Biochemist: We have an antibody Fv designed against a DUF4209 domain-containing protein from Gammaproteobacteria.

The target: MAVYGRILPALSQLKNDHSITLPILESLCESSELVPKGREKLTSYALWLGFDSDFGNAIHLLCPQFENMIRVELKRAGSQTRPILKGGTIEHEMALSNLMGLPECKEVFGEDLVFEIKSIFTDDLGSNLRNDVAHGLLDDNSSSCIESVYAWWMILKTIIHHRR

The starting design: VH: QVQLQQSGAELARPGASVKLSCKATGYTFKNFIIQWVKQRPGQGMEWIGAIQPKKGYTRYTQKFKGKATLTADKSSSTAFMQLRSLASEDSAVYYCARYVFILFFAFIDYWGQGTTLTVSS VL: QAVVTQESALTTSPGETVTLTCRSSTGAVDFFLDVNWVQEKPDHLFTGLIGGISVRIPGVPARFSGSLIGDKAALTITGAQTEDEAIYFCALRVFSPWVFGGGTKLTVL

This is the structural model for those sequences.
């Protein structure tokens, strides 16, 4: 189903009013305290796809990058993001929902952002969307759904507004 | 039809606690964030906090940490706010309101009718 | 701490166009803020009008429109009606919490 008839014109207006281009997004990601070194081009291109109304491809690229951003920031703050517990496999089991459960999250990201991430991403929207992306369950119509738009916008707002 | 029905007026003594309720009808309760707002004459409207009923996630403005506790009962589609250690400054009208994410933005679309709390010595 | 400022009162007449504004102390109101407009009628009747700066909540009359004007959010009522006499709040947020303005009392004479 189509997105609300005002979302696409609003994106075009935002893009034009702020001169948002791929090089600008690259510069934003390079200067961001949240985007790790070596991830700037992946992240900026994924953000660009959303401005080009390709939300499905945008979110397929952004979800793993966003989880990595959260993981790196928690690790920098001394959080144990790798459960070195029984079984020995650590780095590959910390999905976004698990990362948001770590006790340091509110101190690192602030209570407002953590509440919004948990409410949107780690509930049915976030868990189902990530799983659907990972398993190739989204078609063209479902990839452009409202959930994908929310996820893309939320990640963009986080990159823009997060400061250490 | 979406409706948020709040509990009736409360009269309390200083130091007491009260639990206000907000019963939701006309939509799937667990899927929407419920927020609470305090309104006093001359003080404007203050955001207290919010609860995501599905998982019970809560957020409070710093002023209300320790003062307010938000809970939700999915089986009765009811959100609750407990206020403790009541004082005269807690006398106000308290609203619950729903907000939902549509497109890029959150919308505050439906409000309860308010519950008047009077704290008198 | 952010402060949201609105006109305290405005007066208009039936059929006139009136614009209410909403300013943030922390900077310009832009596309990245969630902007909501809420109407309060007598007996504490609150109704959501506008979200996402310009998107009408379903059931809201077309005479209500939201926009950005300069560095402020704006609510415009084109062809005001007597039933539009109410208090209008704007609310702003990036993430939780919402910050409310003091409200504008609109009188329609």
């Amino acid at each position: 189903m189509a997105v609300y008839g005002r979302i696409l014109p609003a994106l075009s207006q935002l893009k034009n009013d702020h001169s948002i281009t791929l090089p600008i997004l690259e510069s934003l990601c390079e200067s961001s305290e949240l985007v790790p070194k070596g991830r700037e081009k992946l992240t900026s291109y994924a953000l660009w796809l959303g401005f080009d109304s390709d939300f499905g491809n945008a979110i397929h690229l952004l979800c793993p990058q966003f989880e990595n951003m959260i993981r790196v920031e928690l690790k920098r703050a001394g959080s144990q993001t790798r459960p070195i517990l029984k079984g020995g496999t650590i780095e590959h089991e910390m999905a976004l929902s698990n990362l948001m459960g770590l006790p340091e999250c509110k101190e690192v990201f602030g209570e407002d952002l953590v509440f919004e991430i948990k409410s949107i991403f780690t509930d049915d929207l976030g868990s189902n969307l990530r799983n659907d992306v990972a398993h190739g369950l989204l078609d063209d119509n479902s990839s452009s759904c409202i959930e994908s738009v929310y996820a893309w916008w939320m990640i963009l707002k986080t990159i823009i507004h997060h400061r250490r | 039809q979406v409706q948020l029905q709040q509990s009736g007026a409360e009269l309390a003594r200083p130091g007491a606690s009260v639990k206000l309720s907000c019963k939701a009808t006309g939509y799937t309760f667990k899927n929407f964030i419920i927020q609470w707002v305090k309104q006093r004459p001359g003080q404007g409207m203050e955001w207290i906090g919010a609860i995501q009923p599905k998982k019970g996630y809560t957020r409070y403005t710093q002023k209300f940490k320790g003062k307010a506790t938000l809970t939700a009962d999915k089986s009765s589609s009811t959100a609750f706010m407990q206020l403790r250690s009541l004082a005269s400054e807690d006398s106000a009208v308290y609203y619950c309101a729903r907000y939902v994410f549509i497109l890029f933005f959150a919308f505050i679309d439906y409000w309860g009718q308010g519950t008047t709390l009077t704290v008198s010595s | 701490q952010a402060v949201v400022t609105q006109e305290s009162a405005l007066t208009t007449s039936p059929g006139e166009t009136v614009t209410l504004t909403c300013r943030s102390s922390t900077g310009a109101v832009d596309f990245f803020l969630d902007v909501n407009w809420v109407q309060e009628k007598p007996d504490h009747l609150f109704t959501g009008l506008i979200g996402g700066i310009s998107v009408r909540i379903p059931g809201v009359p077309a005479r209500f429109s939201g926009s950005l004007i300069g560095d402020k959010a704006a609510l415009t009522i084109t062809g005001a009606q007597t039933e539009d006499e109410a208090i209008y709040f704007c609310a702003l947020r990036v993430f939780s919490p919402w910050v409310f303005g003091g409200g504008t009392k609109l009188t329609v004479l």

How does it sit?

Structural biologist: Mostly against helices. I number each chain sequentially, marking heavy and light residues H: and L:, and leaving the target's unprefixed. CDR-H3 lies along Ile7, Tyr150 and Trp153, CDR-H2 gathers around Phe115, and CDR-L3 reaches Glu116 and Lys157. All structures and outcomes here are computed predictions about the interface, not measurements.

Biochemist: H:Phe104 packs against Ile7, Leu11, Val149 and Trp153, while L:Phe95 touches Asp112, Leu113, Glu116, Met154 and Lys157. Suppose H:F104G + L:F95L were introduced. What would happen to binding?

Structural biologist: Probably little change, so the parent sequence, our best so far, stays. The glycine hardly touches anything, and the leucine keeps only Leu113 and Glu116. H:Phe105 picks up Trp153, which may compensate.

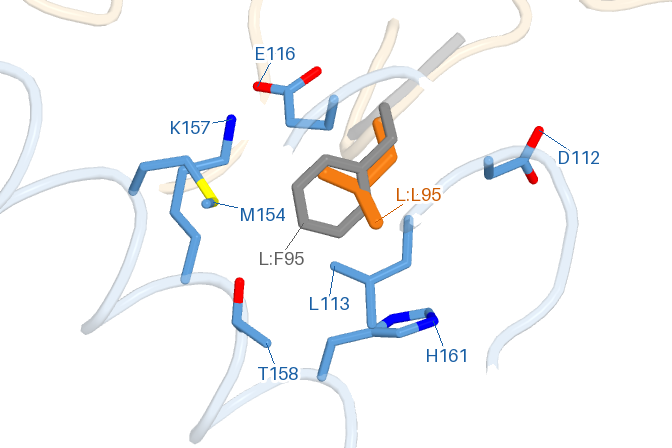
L:F95L near Leu113, Glu116 and Lys157, with the old side chain gray, the new one orange and target residues blue. Each close-up shows one of several predicted models, with close polar atoms joined by dashes; the text counts only contacts that most of the models share.

Biochemist: L:Arg93, in CDR-L3, forms a salt bridge with Glu116 but sits near the like-charged Lys157. What's the likely effect of L:R93M?

Structural biologist: Likely a large loss in binding, and no reliable pose emerges. Methionine is similarly long but uncharged, suggesting that the salt bridge outweighs any repulsion from Lys157.

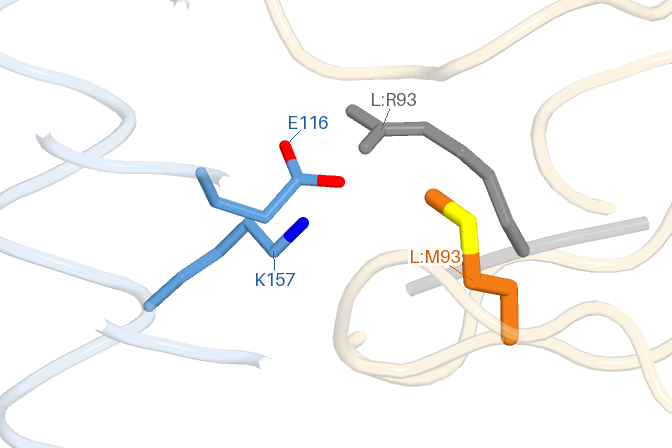
L:R93M beside Glu116 and Lys157.

Biochemist: H:Leu103 rests on Ile7, with a backbone hydrogen bond to Tyr150, and L:Ser96 lies against Phe115. How would H:L103N + L:S96Y change engagement?

Structural biologist: It is predicted to weaken, with the Fv's placement uncertain. Asparagine may be too polar for that hydrophobic patch, or tyrosine too bulky beside Phe115.

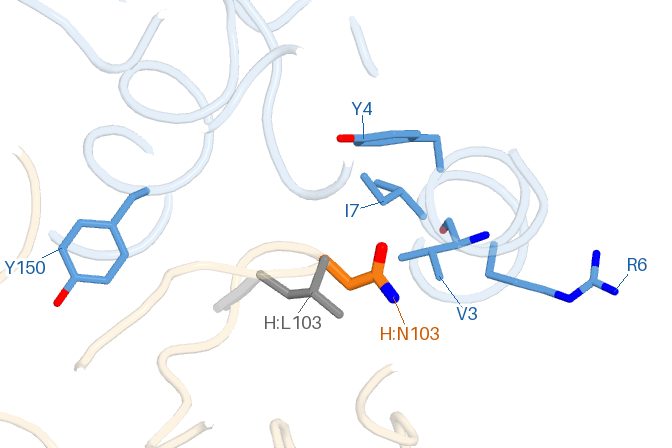
H:L103N near Tyr4, Ile7 and Tyr150.

Biochemist: H:Ala50 touches Phe115, and L:Asp34, in CDR-L1, pairs with Lys157. With H:A50L + L:D34F, does the binder become less sticky?

Structural biologist: Yes, far less by prediction, and it has no convincing pose. Leucine could crowd Phe115, and phenylalanine cannot make the salt bridge, but I can't separate the two.

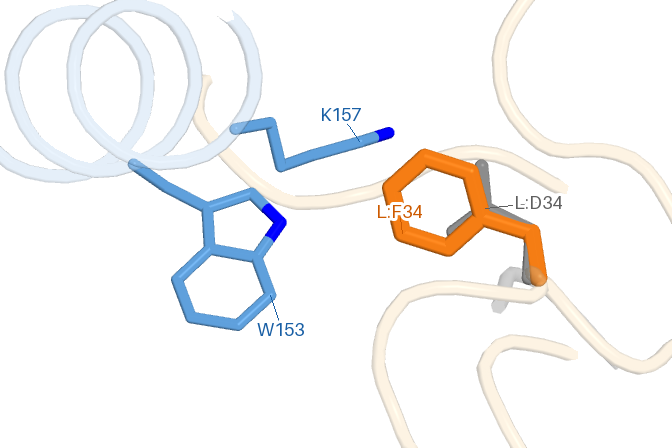
L:D34F near Trp153 and Lys157, overlaid on the parent's pose.

Biochemist: H:Arg59 bridges to Glu111 and Asp112 and leans on Phe115, while H:Ile102 contacts Tyr4. Could H:R59W + H:I102D cost some grip?

Structural biologist: Yes, the modelled grip loosens, leaving no dependable pose. Tryptophan's bulk may fit poorly at this acidic edge, or aspartate may be costly to bury among hydrophobic neighbours.

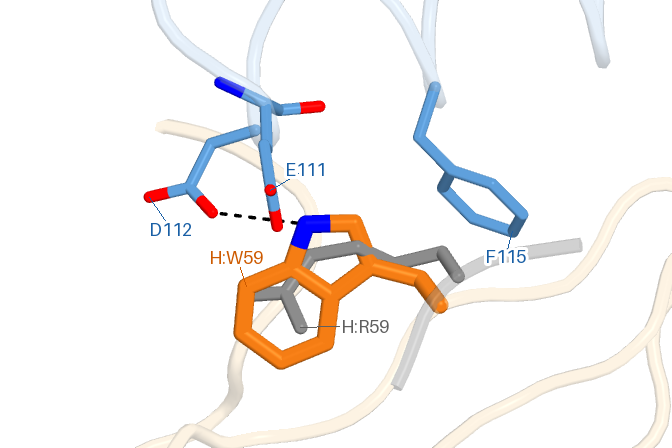
H:R59W beside Glu111, Asp112 and Phe115.

Biochemist: L:Val55, in CDR-L2, only grazes Arg6, and L:Pro97 sits against Asp112. Is L:V55W + L:P97Y likely to strengthen binding?

Structural biologist: No, it probably weakens it greatly. Without a trustworthy pose, contacts can't explain why. The rings may not fit, or losing proline may reshape CDR-L3.

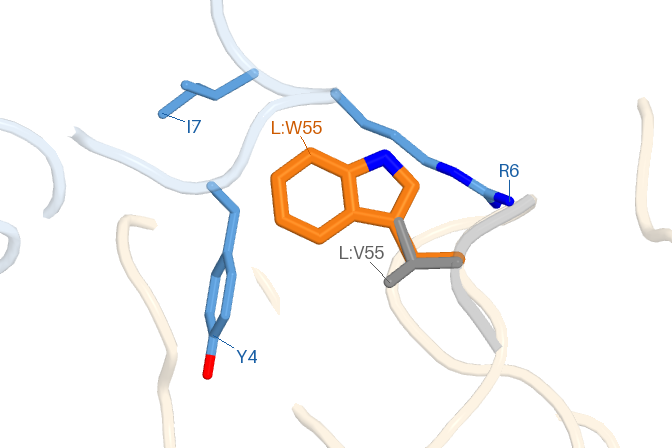
L:V55W near Tyr4, Arg6 and Ile7, overlaid on the parent's pose.

Biochemist: Back to H:Ala50 on Phe115, and L:Phe95 between Leu113 and Met154. Suppose we introduce H:A50G + L:F95D?

Structural biologist: Binding would probably weaken sharply, and the pose is unresolved. Leucine was tolerated at L:95, whereas aspartate brings negative charge near Asp112 and Glu116. That is plausible trouble, though glycine also removes a methyl group from beside Phe115.

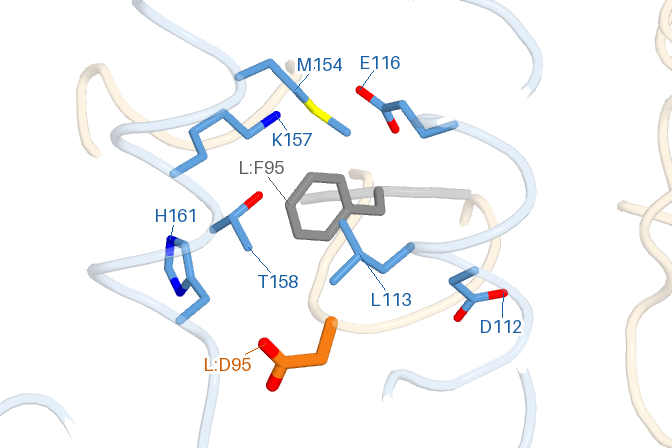
L:F95D among Asp112, Leu113, Glu116 and Met154, overlaid on the parent's pose.

Biochemist: H:Tyr57 packs against Phe115 and Lys118, and H:Phe104 still spans Ile7 to Trp153, hydrogen-bonding to the latter through its backbone. What's the likely effect of H:Y57P + H:F104I?

Structural biologist: Likely a gain in binding, and this becomes the parent sequence. Proline keeps tyrosine's partners, and isoleucine settles against Trp152 and Trp153 without that hydrogen bond. Nearby, H:Lys55 gains a salt bridge to Asp123 as H:Lys54 stops packing there. Proline may stiffen CDR-H2, or isoleucine may fit the tryptophans better; this step can't tell us which.

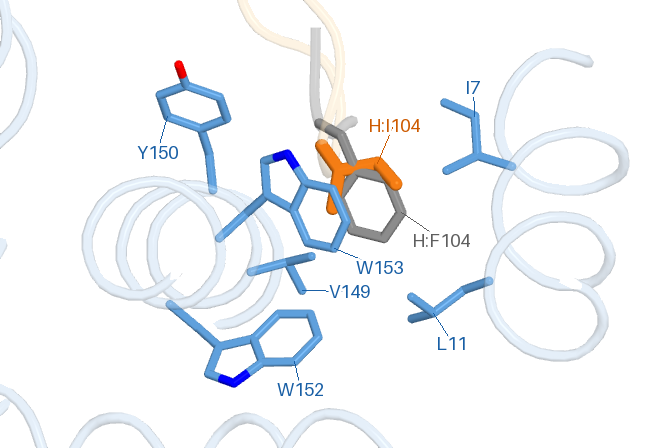
H:F104I near Val149, Trp152 and Trp153.

Biochemist: So H:Lys55 pairs with Asp123, and H:Arg59 with Glu111 and Asp112. How would H:K55E + H:R59N change engagement?

Structural biologist: It is predicted to strengthen, and both replacements are carried forward. Glutamate packs against Thr122 and hydrogen-bonds to the backbone of Asp123, despite their like charges. Asparagine hydrogen-bonds to Asp112 and keeps Phe115. Perhaps these exposed salt bridges were worth little, but the contacts don't fully explain the gain.

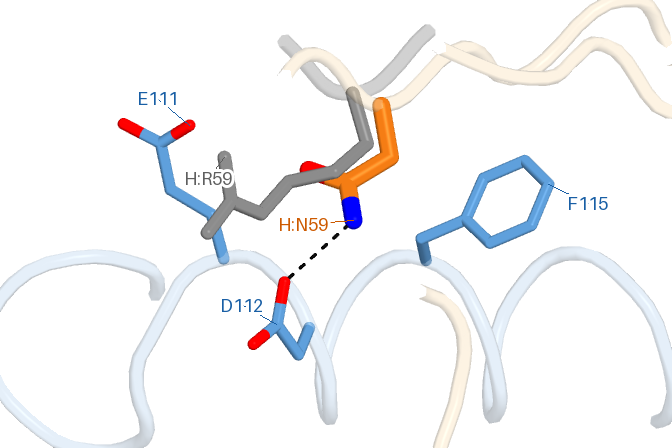
H:R59N beside Glu111, Asp112 and Phe115.

Biochemist: In this parent sequence, H:Leu103 contacts Tyr4, Ile7, Leu8 and Val149. With H:L103Y, does the binder become less sticky?

Structural biologist: No, it is expected to become stickier, so we keep the tyrosine. It holds the same partners and makes a backbone-to-backbone hydrogen bond with Tyr150, while H:Ile102 gains Ile146. The larger ring probably fills this hydrophobic patch better and seats the loop.

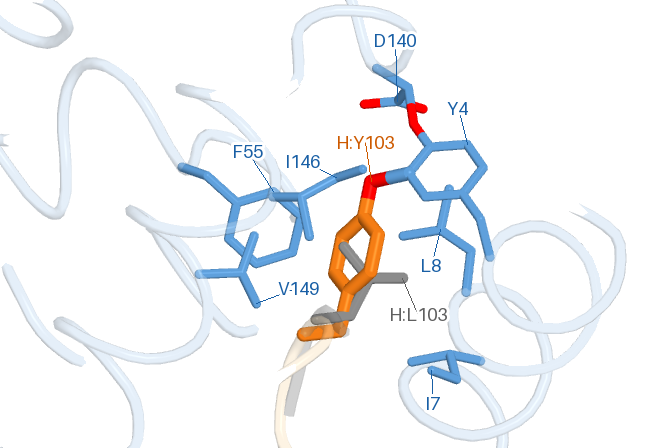
H:L103Y among Tyr4, Ile7, Leu8 and Val149.

Biochemist: H:Lys30, in CDR-H1, forms a salt bridge with Asp124, and H:Phe101 lies against Glu116, Ile120 and Tyr150. Could H:K30I + H:F101L cost some grip?

Structural biologist: Yes, the computed grip loosens. Isoleucine finds no lasting contact, leucine loses Glu116, and H:Lys54 stops packing against Asp124. The missing charge or ring could be responsible. Gains elsewhere, L:Phe31 on His18 and a restored bridge from L:Asp34 to Lys157, apparently don't compensate.

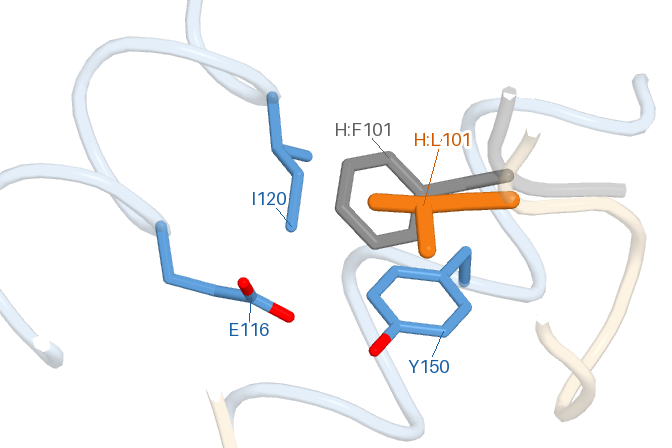
H:F101L beside Glu116, Ile120 and Tyr150.

Biochemist: H:Ile104 sits against Trp152 and Trp153. Is H:I104G likely to strengthen binding?

Structural biologist: No, it probably weakens it. Glycine merely brushes the surface. H:Ile102 and H:Tyr103 find new partners, but H:Phe101 loses Ile120, and H:Lys54 its packing on Thr122 and Asp124. Glycine was tolerated in the first step, against phenylalanine and alongside another replacement, so this side chain's value probably depends on its fit and the surrounding sequence.

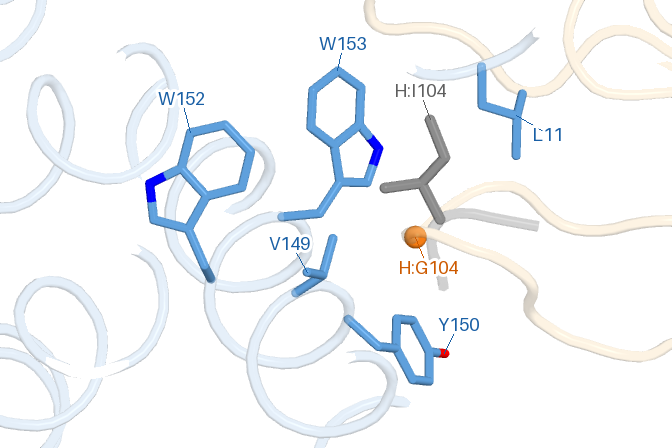
H:I104G near Val149, Trp152 and Trp153.

Biochemist: L:Phe31 touches Leu14, and L:Ser96 touches Phe115. Suppose L:F31Y + L:S96F were introduced. What would happen?

Structural biologist: Binding would probably weaken. Tyrosine keeps Leu14, while phenylalanine keeps Phe115 and adds packing and a backbone hydrogen bond with Glu116. Other contacts appear too, but H:Ile102 loses Ile146 and L:Phe95 loses Asp112. The contacts give no clear explanation, though both variants with a ring at L:96 fare worse.

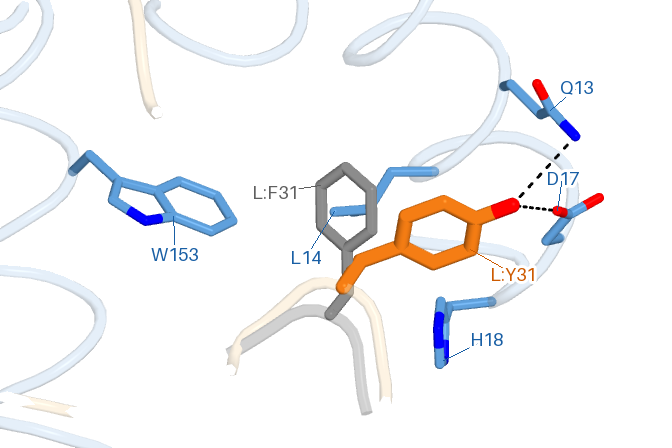
L:F31Y near Leu14, Asp17 and His18.

Biochemist: H:Ile102 packs against Ile7 and Ile146. L:Arg93 bridges to Glu116 and now hydrogen-bonds to Tyr150. What's the likely effect of H:I102L + L:R93Q?

Structural biologist: Likely a large loss in binding. Leucine trades Ile146 for Val3, glutamine holds nothing steadily, and H:Lys54 loses Thr122 and Asp124, despite some gains elsewhere. Since methionine alone at L:93 was also very costly, I suspect the lost arginine, without ruling out the leucine.

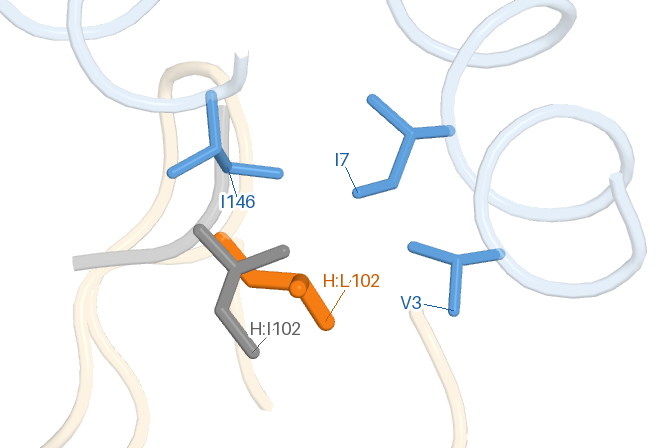
H:I102L near Val3, Ile7 and Ile146.

Biochemist: H:Ile33, in CDR-H1, packs against Phe115. How would H:I33S change engagement?

Structural biologist: It is predicted to weaken severely, with no credible pose. Small, polar serine probably leaves the ring of Phe115 poorly covered. As a lone replacement, it points directly to this isoleucine's importance.

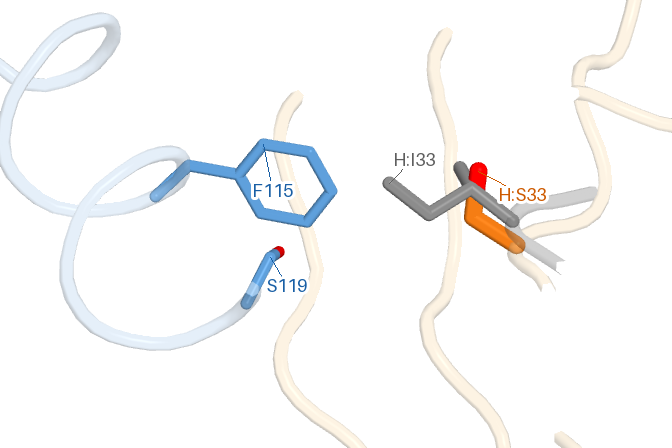
H:I33S near Phe115 and Ser119, overlaid on the parent's pose.

Biochemist: Which design comes out best?

Structural biologist: The one carrying H:K55E + H:Y57P + H:R59N + H:L103Y + H:F104I. Its predicted binding is far better than the starting design's, with moderate confidence in the modelled interface.

Its sequence: VH: QVQLQQSGAELARPGASVKLSCKATGYTFKNFIIQWVKQRPGQGMEWIGAIQPKEGPTNYTQKFKGKATLTADKSSSTAFMQLRSLASEDSAVYYCARYVFIYIFAFIDYWGQGTTLTVSS VL: QAVVTQESALTTSPGETVTLTCRSSTGAVDFFLDVNWVQEKPDHLFTGLIGGISVRIPGVPARFSGSLIGDKAALTITGAQTEDEAIYFCALRVFSPWVFGGGTKLTVL

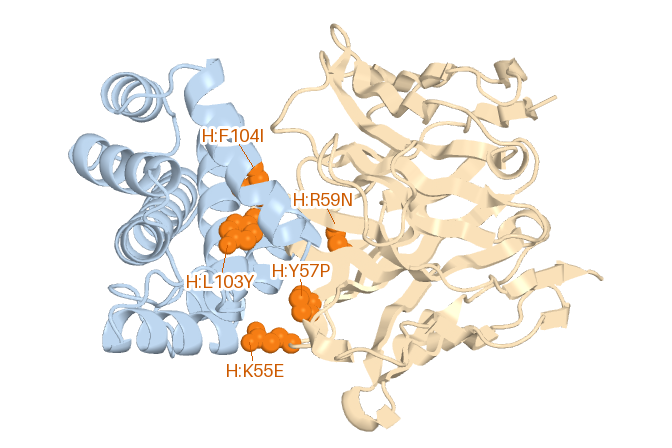
The final complex, with the target pale blue, the binder pale orange and side chains that differ from the start as orange spheres.

Biochemist: So what does this target want from a binder?

Structural biologist: The predictions favor hydrophobic cover for Phe115 from H:Ile33, and arginine at L:93 to pair with Glu116. In CDR-H3, they favor tyrosine at H:103 against Tyr4, Ile7, Leu8 and Val149, and isoleucine at H:104 against Trp152 and Trp153.

Paired replacements give less certain guidance. They favor keeping H:Lys30 for Asp124, small H:Ala50 and L:Ser96 beside Phe115, and hydrophobic side chains at H:101, H:102 and L:95. CDR-H2 accommodates proline at H:57 and hydrogen-bonding glutamate and asparagine at H:55 and H:59, so not every acidic target residue needs a positive partner.

Avoid neutralizing L:93, or trimming H:33 to serine or H:Ile104 to glycine. More tentatively, avoid extra bulk around Phe115 and polar or acidic replacements at those hydrophobic positions.